# Mutating a nanobody against an ArsR family transcriptional regulator

A leucine on one of the target's helices lay at the centre of this site, with several binder side chains gathered around it. The target was an ArsR family transcriptional regulator, and the binder was a nanobody (VHH). All structures and binding effects described here were computed, and none was measured.

Target sequence: MNDYKNQILEILKNSEQPMDVEKIREAAGIGNWNTALKHLLELKLQGIIEGQKTTKSWVFWIKKEASER

Starting nanobody: QVQLQESGGGLVQAGGSLRLSCAASGNIFRILTMGWYRQAPGKEREFVASIDTDGYTKYADSVKGRFTISRDNAKNTVYLQMNSLKPEDTAVYYCAVVLQDYDNGDDYEIYWGQGTQVTVSS

Backbone model:
Amino acid sequence: MNDYKNQILEILKNSEQPMDVEKIREAAGIGNWNTALKHLLELKLQGIIEGQKTTKSWVFWIKKEASER
Amino acid sequence: QVQLQESGGGLVQAGGSLRLSCAASGNIFRILTMGWYRQAPGKEREFVASIDTDGYTKYADSVKGRFTISRDNAKNTVYLQMNSLKPEDTAVYYCAVVLQDYDNGDDYEIYWGQGTQVTVSS
């Protein structure tokens, strides 16, 4: 897992609320919005985090443990 | 536009094996992370396995030790080797990938295939 994905996971683990891509980008020190979104969608595809598309962006959060989905 | 073509599904007896393939087509082969999801009748689509461009794999707990995901970047293809199949593995299996949206070159989306049916009989 690359440095950005590890940083994103730490940020989301410490967040009590779903976070917007721009806020995640800033907290993780990622310079490009598209780069941040790419990593977030990869984590979502891997089943590690959850995410939902909004009207103009995405929000992401850590999946709660032990739920069958 | 990217097209994902799954193949290799079918009917197999419990304890048997199947190998699923998913080929990505198009001139922009930006296969970053590829994965497999499945959806059984009456259930939500669930994560099965994924593999990133560095070869790191993740598996759902229900398939660990039985399924193996691999990739061939020269062919833009990902494989899911499914061994020791059980009736509860019966589902439509979907290939998925994160790719840049060609209509909007600044966005990424998750693209899904049409699915391939796997049926495991007892």

Numbering runs sequentially along each chain, without an antibody scheme. The central leucine was target L45, contacted by nanobody T33, Y37, A96 and V98. To one side, the nanobody's F47, S50 and K58 covered target Q46, G47 and I48. To the other, CDR3 reached along the helix to target N34. Each mutant was built on the working design, the best nanobody up to that point, and compared with it.

## T33->Y

The T33->Y mutant was predicted to bind far less avidly than the working design. In CDR1, threonine had rested against target E42 and L45. The tyrosine version had no reliable pose, suggesting that its ring was too large for that space.

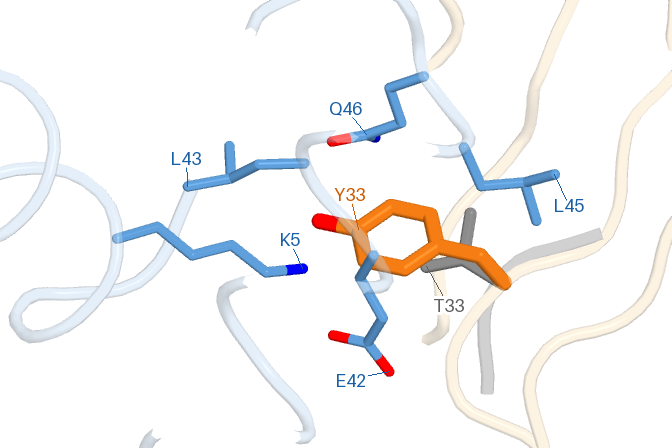
T33->Y overlaid on the earlier pose near target E42, L45 and Q46, with the old side chain gray, the new one orange and target residues blue. The close-ups each come from a single predicted structure, whose polar contacts are dashed; the discussion ignores those that don't recur across predictions.

## G35->L

Predicted binding after G35->L was much worse, and the complex could not be modelled with confidence. This CDR1 glycine had only grazed target L45. Glycine has no side chain, so it may have been leaving room that the target's leucine needed.

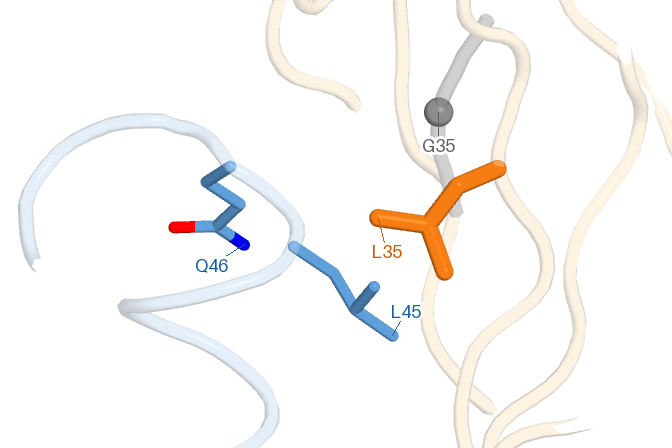
G35->L beside target L45 and Q46.

## D52->M and Y108->R

For D52->M with Y108->R, the computed verdict was a large loss. D52 in CDR2 had hardly reached target Q46, whereas Y108 in CDR3 had lain against target N34 and K38. No dependable pose emerged. Replacing a ring with a positive charge beside a lysine could be unfavorable, but neither mutation was tested alone.

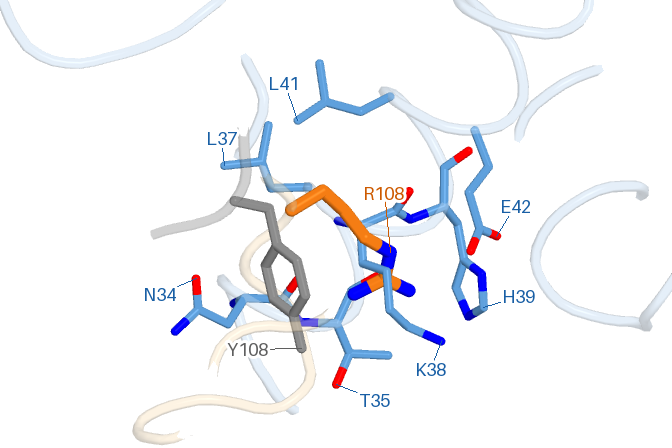
Y108->R overlaid on the earlier pose near target N34, L37 and K38.

## K58->R

The K58->R mutant was expected to bind more avidly and became the working design. The CDR2 lysine had packed against target I48. Arginine kept that contact and added a hydrogen bond to the backbone of target Q46. Its longer reach and multiple hydrogen-bond donors probably suited this edge of the site.

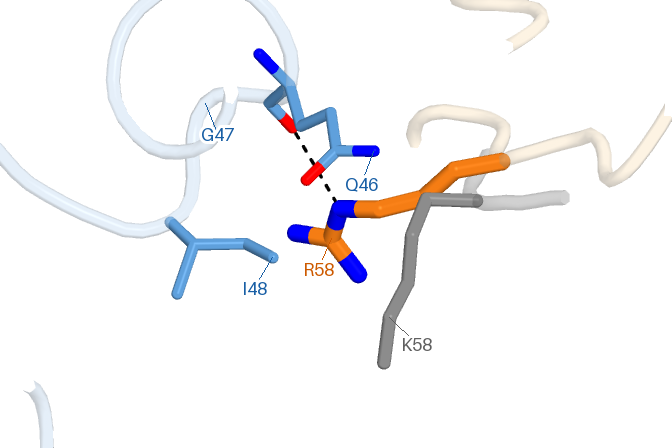
K58->R with target Q46, G47 and I48.

## T33->N

Modelled binding after T33->N was far worse. In the working design, threonine had hydrogen-bonded to target E42. Asparagine bonded to that residue's backbone instead, while still packing against E42 and L45. Nanobody S50 gained contact with L45, but Y37 lost its hydrogen bond to the L45 backbone. Even a modest change here apparently disturbed the seating of the central leucine.

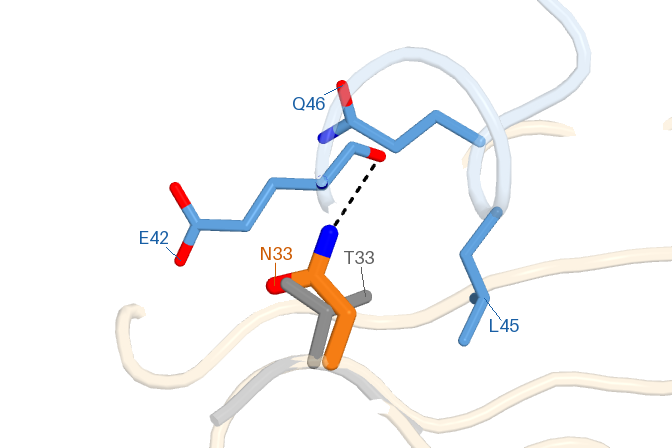
T33->N with target E42, L45 and Q46.

## A96->Y

A96->Y brought a large predicted loss. This alanine at the base of CDR3 had set its methyl group against target L45. Tyrosine left the binding pose uncertain, plausibly because its ring claimed the space occupied by that leucine.

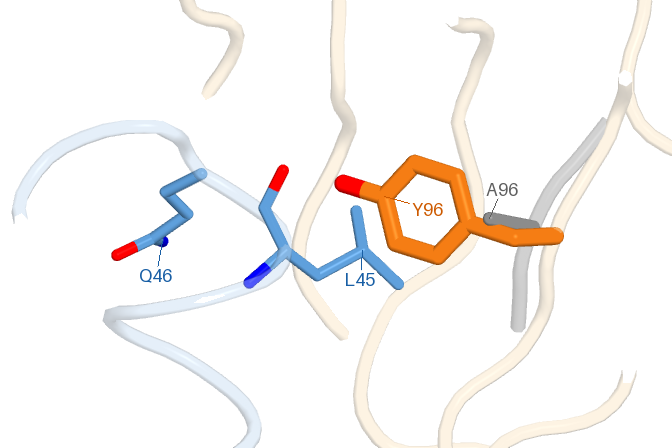
A96->Y overlaid on the earlier pose beside target L45 and Q46.

## R58->M

The R58->M mutant was predicted to bind less avidly. Methionine packed against target Q46 but gave up both the backbone hydrogen bond and the contact with target I48. Nanobody I110 newly touched target L45, without making up the difference. A long side chain that could not donate a hydrogen bond seemed insufficient here.

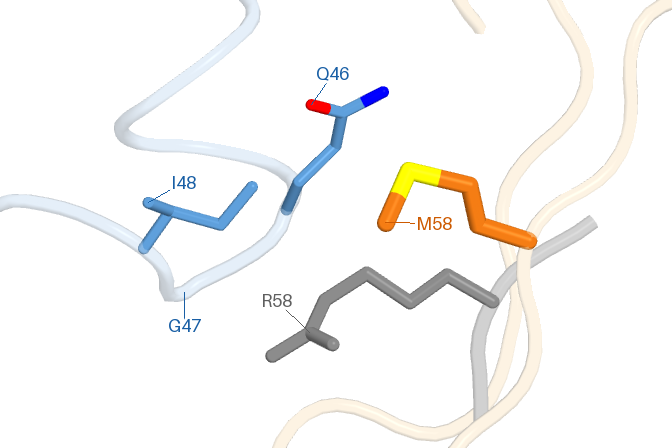
R58->M with target Q46, G47 and I48.

## A96->R

Computed binding after A96->R was much poorer. Alanine's contact with target L45 gave way to a model with no trustworthy pose. Arginine and tyrosine differ chemically but are both large, which pointed to size as the shared problem. Burying a charge may have added to it.

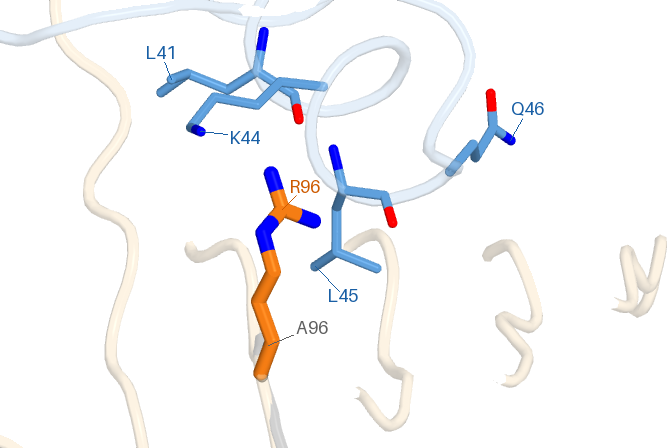
A96->R overlaid on the earlier pose near target L41, K44, L45 and Q46.

## D107->K

The prediction for D107->K was a gain, and the mutation was carried forward. The CDR3 aspartate had only brushed target W33, N34 and L37, whereas lysine packed against W33. Lysine's hydrocarbon stem can lie along a tryptophan ring, which may have helped, though the charge reversal could also have mattered.

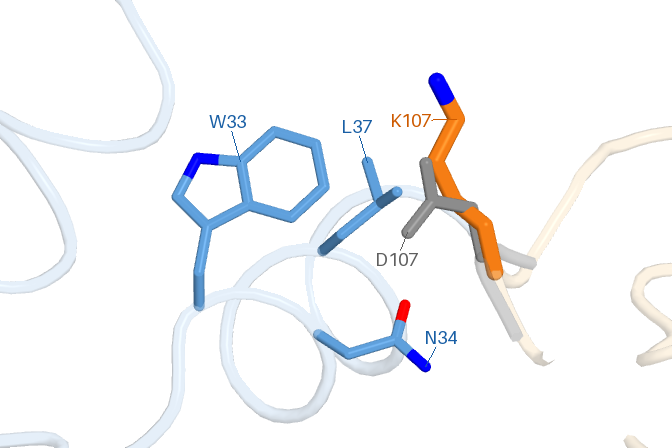
D107->K with target W33, N34 and L37.

## S50->D and I110->L

The mutant combining S50->D and I110->L was expected to bind far less avidly. S50 in CDR2 had contacted target Q46, and I110 in CDR3 had contacted target L41 and K44. The pair yielded no convincing pose. Aspartate may have put a charge in a confined spot, but this mutant alone could not separate the two effects.

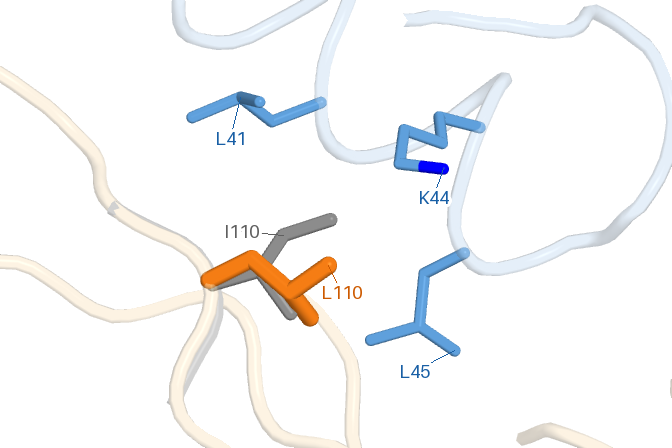
I110->L overlaid on the earlier pose near target L41, K44 and L45.

## S50->Y

Predicted binding after S50->Y was far worse. Serine had touched target Q46, and tyrosine reached both Q46 and L45. Nanobody Y37 gained packing on target L45, and nanobody E44 formed a salt bridge with target K63, while nanobody L32 lost contact with target E42. The added contacts did not explain the result, though the bulky ring may have shifted the fit.

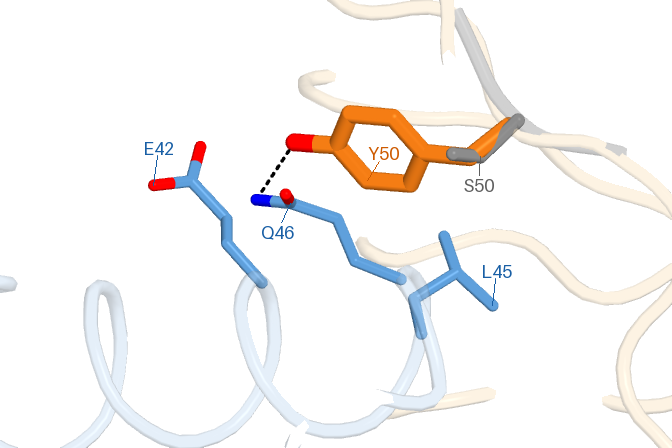
S50->Y with target E42, L45 and Q46.

## G35->D

G35->D came out as a large computed loss. Where glycine had skimmed target L45, aspartate allowed no reliable pose. With both a greasy and a charged replacement faring badly, lack of room was the simplest inference.

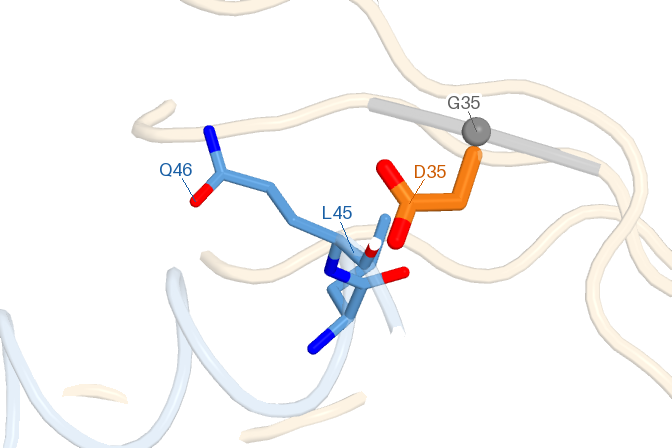
G35->D overlaid on the earlier pose beside target L45 and Q46.

## D106->M

The D106->M mutant was predicted to bind about as well as the working design, and was not kept. Both residues at this CDR3 position hydrogen-bonded to target N34 through the backbone, which may explain the indifference to the side chain. Nanobody K107 lost contact with target W33 at no evident cost.

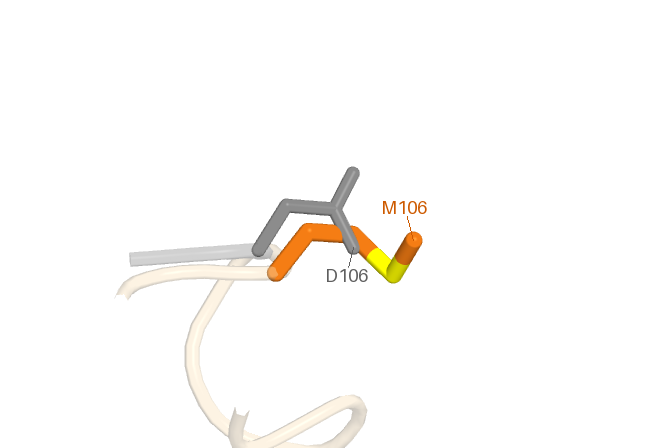
D106->M, with no target residue close enough to be drawn.

## I110->L

Modelled binding after I110->L alone was better, and this became the working design. Isoleucine had packed against target L41 and K44. Leucine exchanged L41 for target L45 and W58, keeping K44, although nanobody K107 lost its hold on target W33. Branching one carbon farther out probably gave a better hydrophobic fit. This result also implicated S50->D in the earlier paired loss.

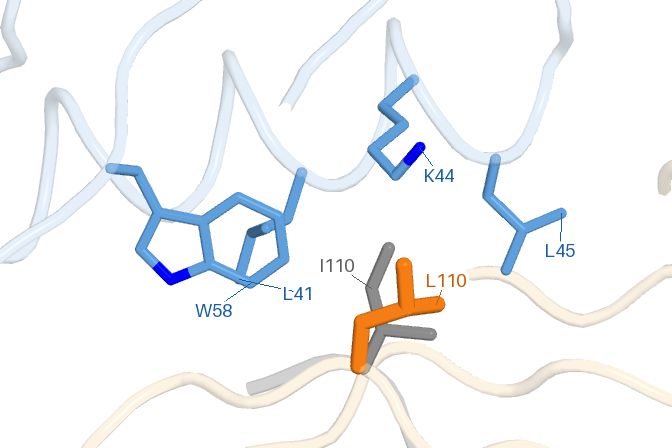
I110->L with target L41, K44, L45 and W58.

## R58->M and A96->M

For R58->M with A96->M, the predicted verdict was a large loss. Arginine had engaged target Q46 and I48, and alanine target L45, but the double mutant could not be placed with confidence. R58->M alone had been less damaging in an earlier design, so crowding at position 96 likely contributed.

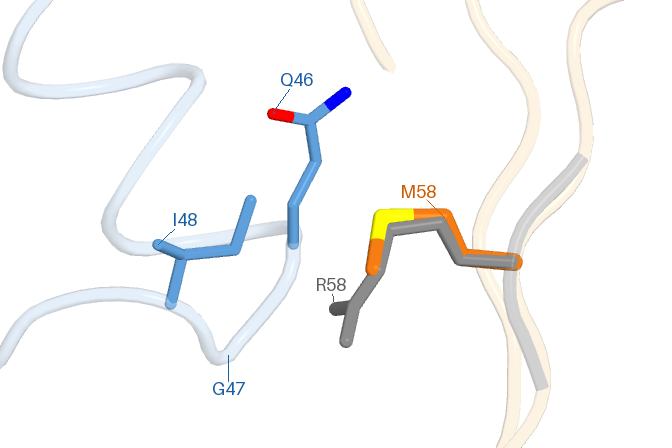
R58->M overlaid on the earlier pose near target Q46, G47 and I48.

## L32->T and D106->E

The mutant carrying L32->T and D106->E was expected to bind much as the working design did, and was set aside. In CDR1, leucine's packing on target K38 and E42 gave way to a threonine hydrogen bond to E42, while nanobody T33 lost its own. E106 preserved the backbone bond to target N34, and nanobody K107 gained contact with target W33 and L37. These exchanges may have roughly cancelled.

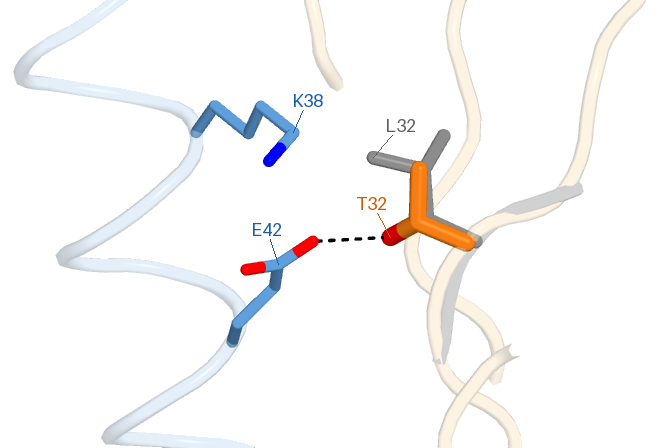
L32->T with target K38 and E42.

## L32->T and E109->Q

Predicted binding after L32->T with E109->Q was better, and both were kept. T32 again traded leucine's packing for a hydrogen bond to target E42, T33 lost its bond, and K107 settled against target W33 and L37. In CDR3, E109 had only grazed target L41, and Q109 grazed target L41 and K53. The contacts so resembled the previous mutant's that they did not explain the gain, and neither mutation could be credited alone.

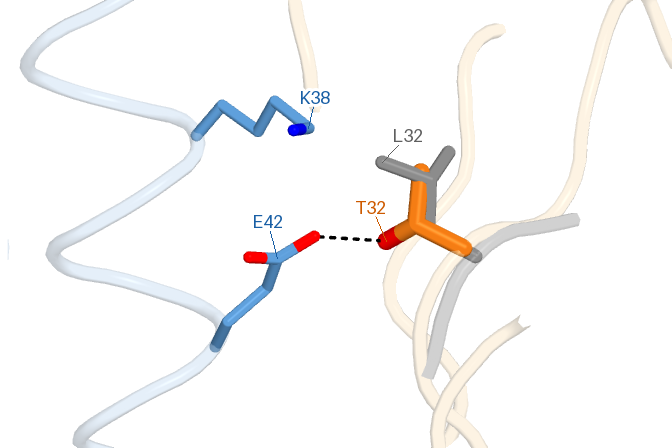
L32->T, from the mutant paired with E109->Q, beside target K38 and E42.

## The final design

The best design overall carried L32->T, K58->R, D107->K, E109->Q and I110->L. It had a confidently modelled interface and was predicted to bind far better than the starting nanobody.

Final nanobody: QVQLQESGGGLVQAGGSLRLSCAASGNIFRITTMGWYRQAPGKEREFVASIDTDGYTRYADSVKGRFTISRDNAKNTVYLQMNSLKPEDTAVYYCAVVLQDYDNGDKYQLYWGQGTQVTVSS

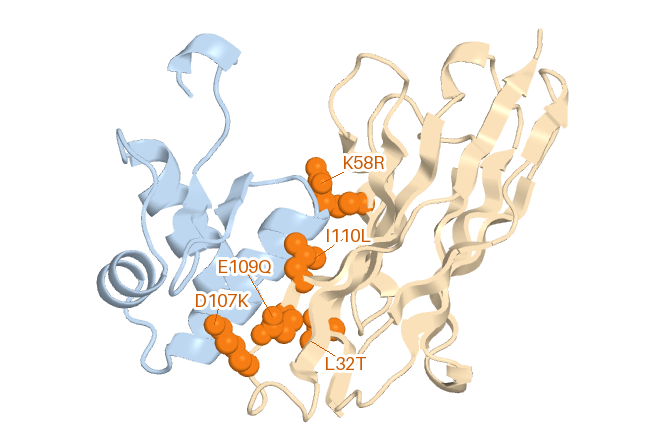
The whole final complex, with the target pale blue, the binder pale orange and side chains that differ from the start as orange spheres.

## What this target wants from a binder

The predictions favored a snug pocket for target L45, with small nanobody residues at T33, G35, S50 and A96. Leucine was preferred to isoleucine at position 110, against target K44 and L45. Nanobody Y37 bonded to the backbone of those two residues, while F47, V98 and Y108 supplied further packing, though none of these four was mutated alone.

At the edges, the predictions favored arginine at nanobody position 58, donating a hydrogen bond to the target Q46 backbone, and lysine at 107 near target W33. Threonine at 32, bonded to target E42, was favored only together with glutamine at 109. Position 106 worked through its backbone and tolerated different side chains.

The changes to avoid were added bulk or charge around target L45 and Q46 at nanobody positions 33, 35, 50 and 96, and removal of the hydrogen-bond donor at 58. Around the central leucine, the predictions favored leaving room, even when a larger residue made more contacts.